# Replacements in a nanobody against a GNAT family acetyltransferase

The target is an acetyltransferase (GNAT) family protein from Pseudomonadota.

Target sequence: MLQRTPLATEAMYLMMRRVFADMGYRRYEWKCDALNAPSRAAATRLGFQFEGIFRQALVYKGRNRDTAWFSIIDAEWPALQTAFEKWLAPENFDKDGQQIRRLADFR

Starting nanobody, numbered sequentially and not by an antibody scheme: QVQLQESGGGLVQPGGSLRLSCAASGFTVDDNFMYWVRQAPEKGLEWVSTIMPFSDDTYYKDSVKGRFTVSRDNAKNTLYLQMNSLKPEDAAQYYCATAGDTDDRLVDYRGQGTQVTVSS

Structure prediction before any mutation:
Amino acid sequence: MLQRTPLATEAMYLMMRRVFADMGYRRYEWKCDALNAPSRAAATRLGFQFEGIFRQALVYKGRNRDTAWFSIIDAEWPALQTAFEKWLAPENFDKDGQQIRRLADFR
Amino acid sequence: QVQLQESGGGLVQPGGSLRLSCAASGFTVDDNFMYWVRQAPEKGLEWVSTIMPFSDDTYYKDSVKGRFTVSRDNAKNTLYLQMNSLKPEDAAQYYCATAGDTDDRLVDYRGQGTQVTVSS
């Protein structure tokens, strides 16, 4: 079943809040196959900053795989937290459950 | 087309165990940020656990840490949640999810969910 909901974005927010506010991380990393365009775009939507490509970083199923690296650092988290909380607020969803403003528009 | 199908829920006694499965198609579970969420009746979404791509790094909500284990089987393209020492407060509809497409709309996908019921 295809679903577009705020549930997964809220889950990501809660996980990141734990990492930065509760565990005190100074940076949090997002890594994916450099060719995984949906994952790279998701990292950007969630506020991760692109850091670079590690060429031939892994061998996966007999093939070289490049890794795209992204991060969020602790100095960025307070603004990101505010953006997530505003995006998740009920007033950002219309009667059909669709977002009124994009997550990036709150940053 | 991205699809996620949760299964493995059911009725269990307190202290019991269940293993949830999430079969994925249209993307690979080892290359994507995967997580479990749950929703009890008339309650909001509650994050349960996350597994990072390309690693065994896992994160858990405090109330389930030590009892739940998230994992994946890359050959079957399937995400798992092993739930041990189940408590009545764990009863919920469980969903797996991934970060998805990049357009200006919500990009996350989830399945229909699988019900976990814990009763004496």
């Amino acid at each position: 079943m295809l679903q577009r909901t705020p549930l997964a974005t809220e889950a990501m927010y809660l996980m990141m809040r734990r990492v930065f506010a509760d565990m005190g991380y100074r940076r949090y990393e997002w890594k994916c196959d450099a060719l995984n365009a949906p994952s790279r775009a998701a990292a950007t939507r969630l506020g991760f900053q692109f850091e670079g490509i590690f060429r031939q970083a892994l061998v996966y199923k007999g093939r070289n795989r490049d890794t795209a690296w992204f991060s969020i650092i602790d100095a960025e988290w307070p603004a990101l937290q505010t953006a997530f909380e505003k995006w998740l607020a009920p007033e950002n969803f219309d009667k059909d459950g669709q977002q009124i403003r994009r997550l990036a528009d709150f940053r | 087309q991205v699809q996620l199908q949760e299964s493995g829920g059911g009725l269990v006694q307190p202290g019991g165990s269940l293993r949830l499965s999430c079969a994925a198609s249209g993307f690979t579970v080892d290359d994507n940020f995967m997580y479990w969420v749950r929703q009890a009746p008339e309650k909001g979404l509650e994050w349960v656990s996350t597994i990072m791509p390309f690693s065994d790094d896992t994160y858990y909500k405090d109330s389930v840490k030590g009892r739940f284990t998230v994992s994946r089987d890359n050959a079957k393209n399937t995400l798992y949640l092993q739930m041990n020492s189940l408590k009545p407060e764990d009863a919920a509809q469980y969903y797996c999810a991934t970060a998805g497409d990049t357009d200006d709309r919500l990009v996350d996908y989830r399945g229909q969910g699988t019900q976990v019921t814990v009763s004496s």

All structures and binding effects here are model predictions, and experiments might show something different.

1. What does A97L do to the starting design, the first reference, where A97 in CDR3 has no steady contact with the target? Predicted affinity is about the same, so the reference stands. The leucine reaches target L7, while binder D62 loses its salt bridge to target R18. The small hydrophobic gain may be offset by that loss.

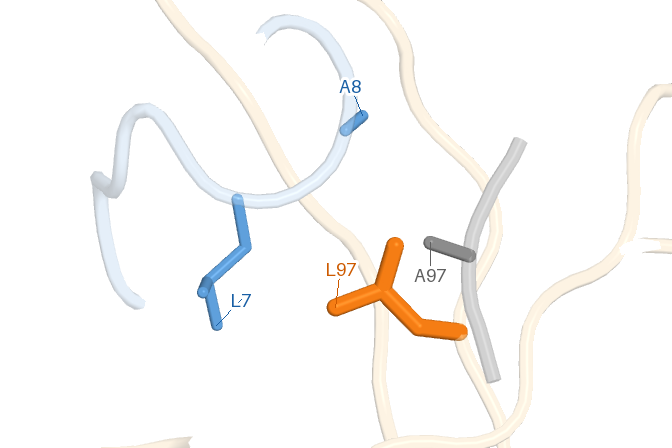
A97L beside target L7 and A8, with the old side chain in gray, the new one in orange and target residues in blue. Only one of the repeated predictions is pictured each time, with dashes for its possible hydrogen bonds; the text follows the consensus of the predictions, so the two can differ.

2. Binder F54 in CDR2 lies against target K31, C32, D33, L58 and R65, while R105 in CDR3 hydrogen-bonds to target Q98 and touches target R4. What follows from F54M/R105E? Predicted affinity rises, and this becomes the reference. M54 contacts target K31, C32, L58 and T67, and its backbone hydrogen-bonds to K31. E105 forms a salt bridge with target R4. Elsewhere, binder P53 meets target W30, and binder R110 bonds backbone to backbone with target M1. Turning charge repulsion into attraction plausibly helps, but neither replacement is tested alone.

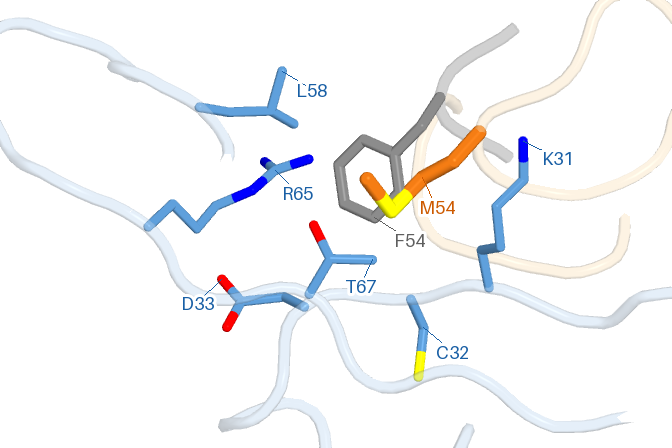
F54M among target K31, C32, D33, L58, R65 and T67.

3. How does Y109V fare, given that this CDR3 tyrosine rests on target L2? It leaves predicted affinity essentially unchanged and is not kept. Valine still touches L2, though binder M54 loses contact with target L58. A smaller nonpolar side chain appears to be enough here.

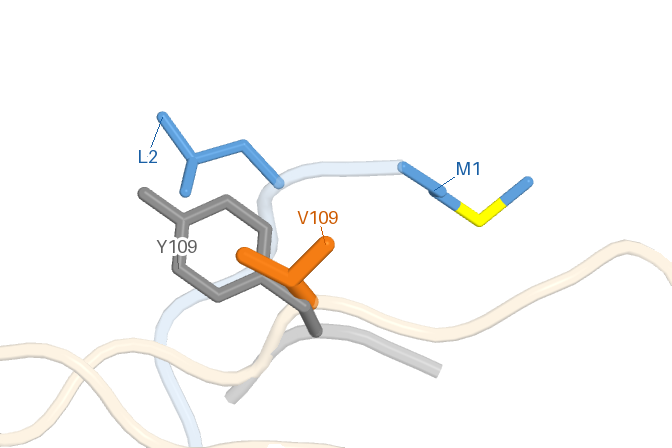
Y109V next to target M1 and L2.

4. In CDR2, Y59 contacts target M15, V19 and Y28, with a hydrogen bond to Y28. In CDR3, L106 touches target A8 and T9, and V107 touches target L2. What is the effect of Y59L/L106F/V107I? The variant is a better predicted binder and becomes the reference. L59 lies against target L14, M15 and R18, F106 against target A8, A42 and R45, and I107 against target L2 and R4. The salt bridge to target R65 passes from binder D30 to D31, and binder D62 loses its bridge to target R18. A closer hydrophobic fit to the target's helices may be responsible, though this trial cannot divide the credit.

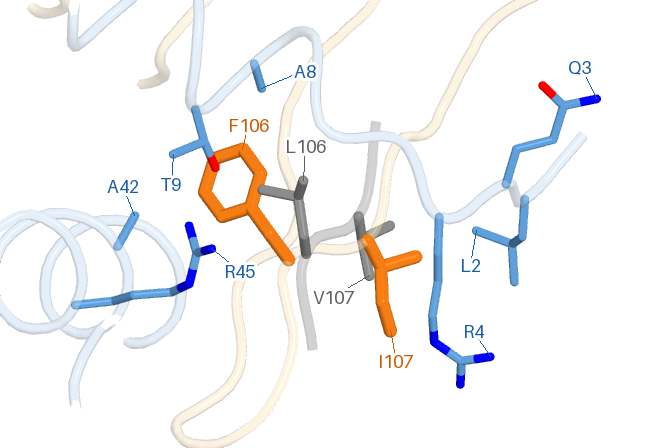
L106F/V107I with target L2, Q3, R4, A8, T9, A42 and R45.

5. D31 in CDR1 hydrogen-bonds to target D33, N36 and S39 and forms a salt bridge with target R65. In CDR2, M54 touches target K31, C32 and T67, and D57 hydrogen-bonds to target Y28. What happens with D31M/M54D/D57V? Predicted affinity falls sharply, and the variant is dropped. It cannot be placed reliably on the target, so its contacts are unknown. Removing the bonding aspartates or putting a charge at position 54 could each be costly.

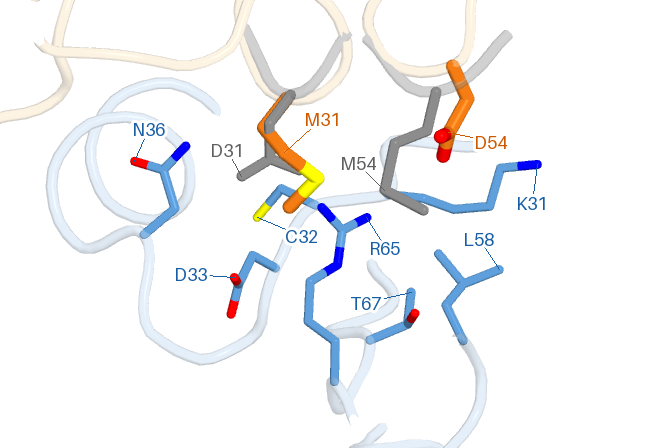
D31M/M54D laid onto the reference pose, near target K31, C32, D33, N36, R65 and T67.

6. G100 in CDR3 makes no consistent contact with the target, so does G100V matter? It is expected to enhance affinity and is carried forward. Valine meets P38 in a target helix, and binder D103 gains a salt bridge to target R102. The added nonpolar contact probably helps, and replacing a flexible glycine may also steady the loop.

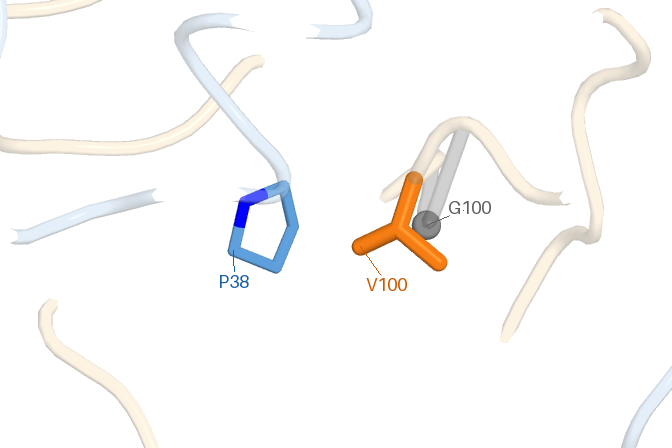
G100V beside target P38.

7. Binder D31 sits close to the like charge of target D33 while bonding to that residue's backbone and to target N36, S39 and R65. What does D31K bring? Predicted affinity is far lower, and aspartate stays. No dependable binding arrangement emerges for the variant. Lysine could in principle pair with D33, but it probably disrupts the hydrogen bonds and repels R65.

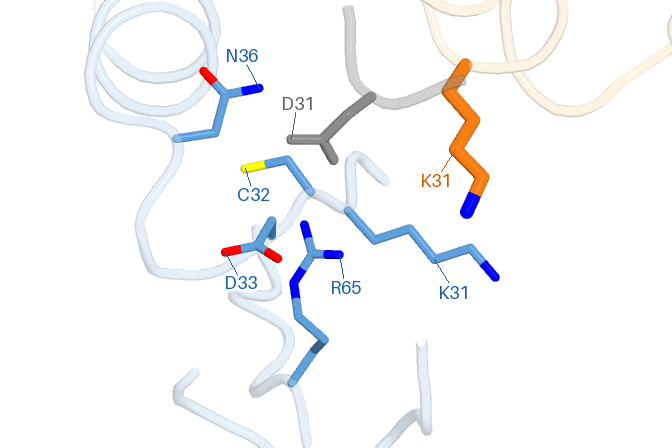
D31K among target K31, C32, D33, N36 and R65.

8. Binder D31 holds the same polar network, while M52 in CDR2 nestles among target M12, M15, Y28 and W30. How does D31M/M52D compare with the reference? It is a much poorer predicted binder and is set aside. Its position on the target is too uncertain to give contacts. The pair puts a nonpolar residue in a polar site and a charge in a hydrophobic one, and either mismatch might be responsible.

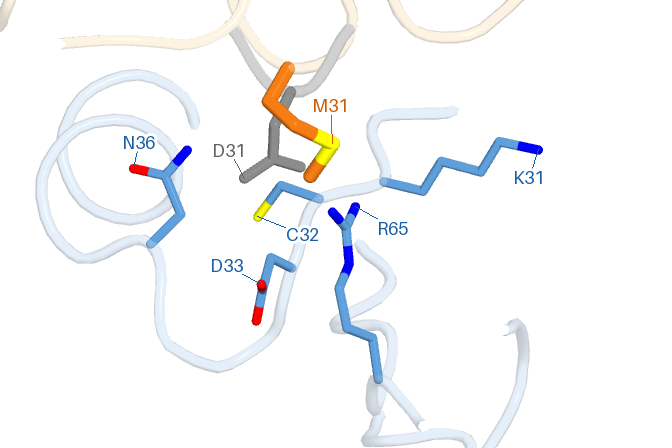
D31M with target K31, C32, D33, N36 and R65.

9. What does M52D do alone, at the methionine touching target M12, M15, Y28 and W30? It is expected to reduce affinity greatly, so M52 remains. Aspartate hydrogen-bonds to target Y28 but gives up the hydrophobic contacts. Binder D31 and N32 also lose hydrogen bonds to target S39 and N36, respectively. The new bond probably cannot repay the lost packing and the cost of stripping water from a charge. This variant can still be placed on the target, which suggests that D31M added to the disruption in trial 8.

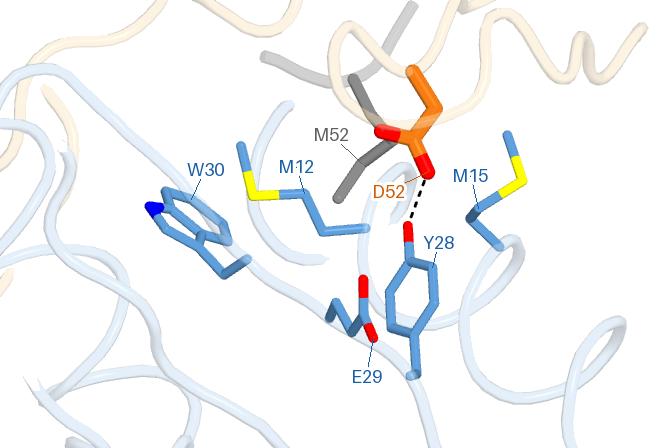
M52D among target M12, M15, Y28, E29 and W30.

10. F106 in CDR3 now spans target A8, T9, A42, R45 and L46. What comes of restoring the starting residue with F106L? Predicted affinity falls, and phenylalanine is retained. Leucine keeps A8, T9 and R45 but misses A42 and L46, and the salt bridge between binder D103 and target R102 disappears. The larger ring seems to fill this space between helices more completely.

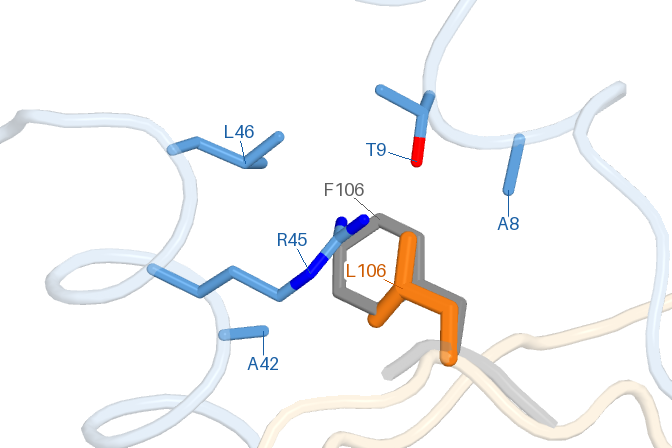
F106L with target A8, T9, A42, R45 and L46.

11. How does D31R affect the design, replacing the aspartate bonded to target D33, N36, S39 and R65? Predicted affinity falls steeply, and the reference is unchanged. The model settles on no trustworthy complex. Arginine, like lysine, is long and positive, so the two results suggest that this site suits a short, negative hydrogen-bond acceptor despite the nearby target D33.

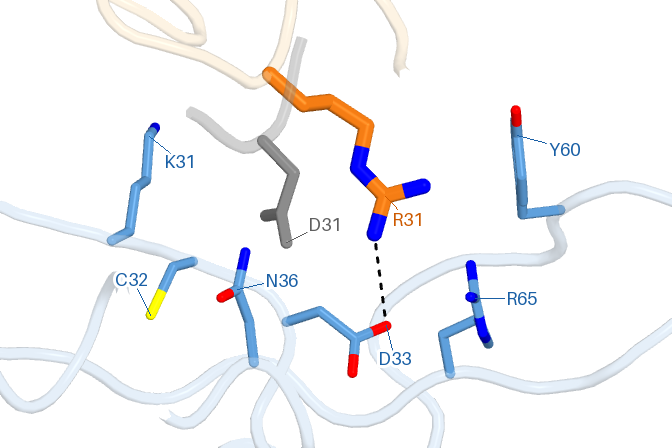
D31R near target K31, C32, D33, N36, Y60 and R65.

12. F33 in CDR1 touches target A8, M12 and W30. Where does F33L lead? Predicted affinity is higher, making this the new reference. Leucine keeps only the contact with M12, while binder framework residue W47 gains one with target L14. The contacts do not readily explain the result, although a smaller side chain may let its neighbors settle more comfortably.

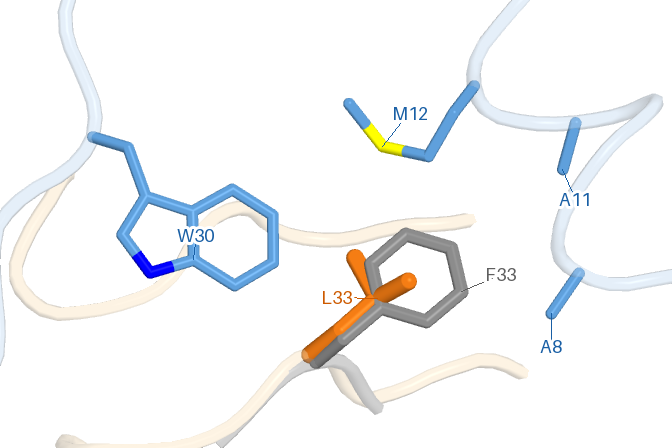
F33L beside target A8, A11, M12 and W30.

13. With binder Y109 still resting on target L2, what does Y109W change? Predicted affinity stays about level, and tyrosine is kept. Tryptophan touches the same L2, and binder W47 loses target L14. Taken with the valine of trial 3, this suggests that side-chain size matters little at position 109.

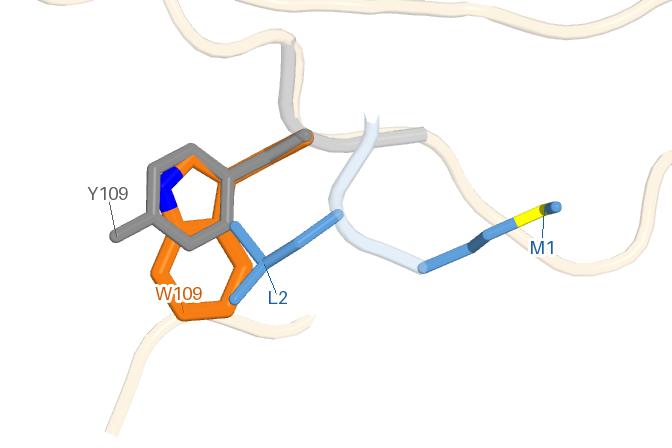
Y109W next to target M1 and L2.

14. L59 in CDR2 lies along target L14, M15 and R18. What happens when L59Y brings back the starting tyrosine? The result is a poorer predicted binder, so leucine stays. Tyrosine contacts target M15, V19 and Y28 and recovers its hydrogen bond to Y28, while the backbone of binder Y60 bonds to target R18. Leucine's fit along the helix may be worth more than these bonds, since polar groups must give up bonds to water to form them.

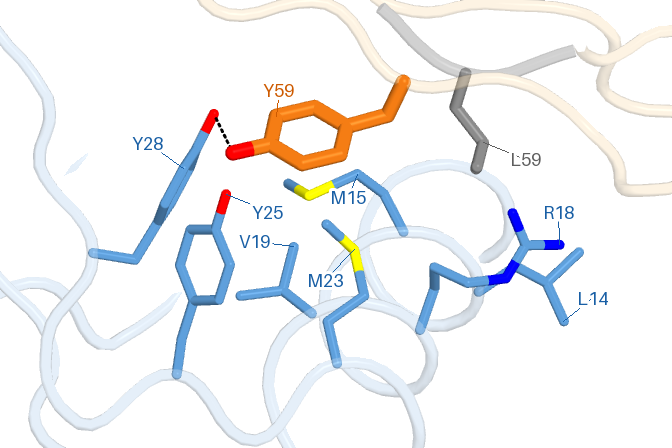
L59Y with target L14, M15, R18, V19 and Y28.

15. N32 in CDR1 hydrogen-bonds to target N36. In CDR3, E105 pairs with target R4 and touches target Q99, and F106 sits among target A8, T9, A42, R45 and L46. What is the result of N32Y/E105L/F106G? The combination is expected to reduce affinity severely and is not adopted. Y32 still bonds to target N36, though binder D31 loses its backbone bond to that residue. L105 touches target R4 without a salt bridge, and G106 only grazes R4. Losing the ring probably matters, given trial 10, but the other replacements may share the cost.

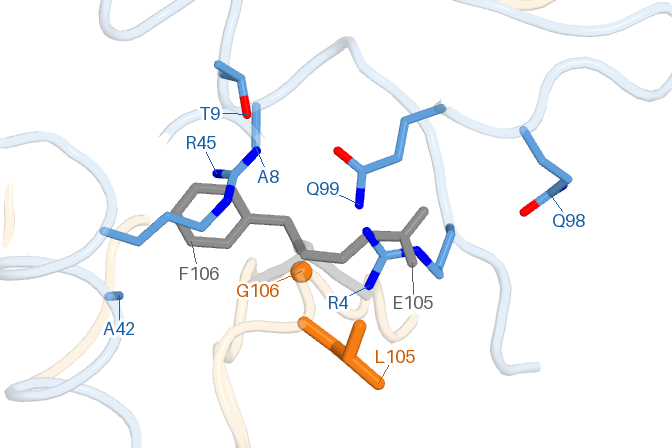
E105L/F106G among target R4, A8, T9, A42, R45, Q98 and Q99.

16. P53 in CDR2 leans against target W30. How does P53F turn out? Predicted affinity is much lower, and proline remains. Phenylalanine also touches W30, but its neighbors rearrange. Binder M52 loses target Y28 and W30, binder W47 loses target L14, and binder M54 picks up target E29 and W30. Proline may hold the loop in a shape that seats M52, or the larger ring may crowd M52 out.

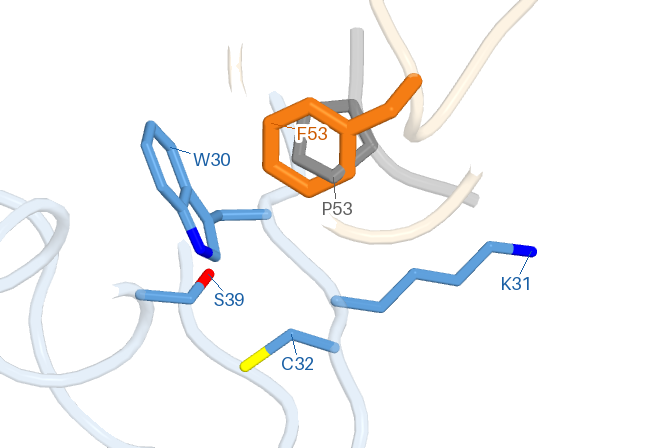
P53F beside target W30, K31, C32 and S39.

The best design overall is the reference from trial 12, which carries F33L/F54M/Y59L/G100V/R105E/L106F/V107I. Its predicted affinity is far higher than that of the starting design, and its interface is modelled with confidence.

Final sequence: QVQLQESGGGLVQPGGSLRLSCAASGFTVDDNLMYWVRQAPEKGLEWVSTIMPMSDDTLYKDSVKGRFTVSRDNAKNTLYLQMNSLKPEDAAQYYCATAVDTDDEFIDYRGQGTQVTVSS

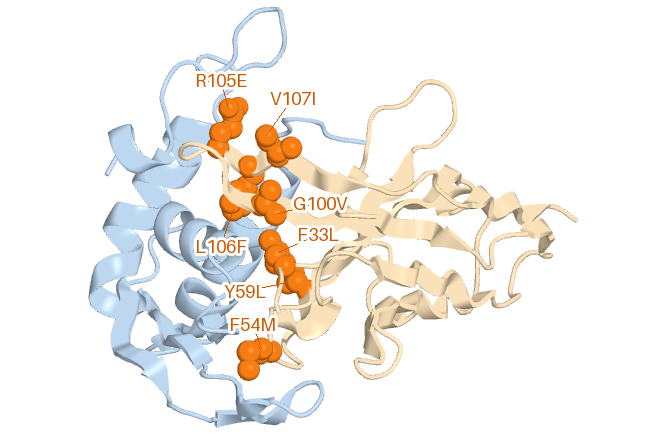
The whole final complex, with the target in pale blue, the binder in pale orange and side chains that differ from the start as orange spheres.

The predictions favor a binder that combines a polar anchor with well-fitted hydrophobic side chains. The anchor is aspartate at binder position 31, hydrogen-bonded to target D33, N36 and S39. Methionine at 52 suits the patch formed by target M12, M15, Y28 and W30, with proline beside it at 53. Leucine is preferred to the starting aromatic residues at 33 and 59, whereas 106 does best with phenylalanine, which reaches target A42 and L46. Valine at 100 adds contact with target P38. Methionine at 54, glutamate at 105 facing target R4, and isoleucine at 107 are supported only as parts of combinations. Position 109 tolerates both smaller and larger hydrophobic side chains, and leucine at 97 makes little difference.

The predictions argue against a positive charge at binder position 31, and probably against methionine there too. They also disfavor aspartate at 52, a bulky ring at 53 and a smaller side chain at 106. On this target's hydrophobic surfaces, they favor keeping a close nonpolar fit over trading it for an extra hydrogen bond.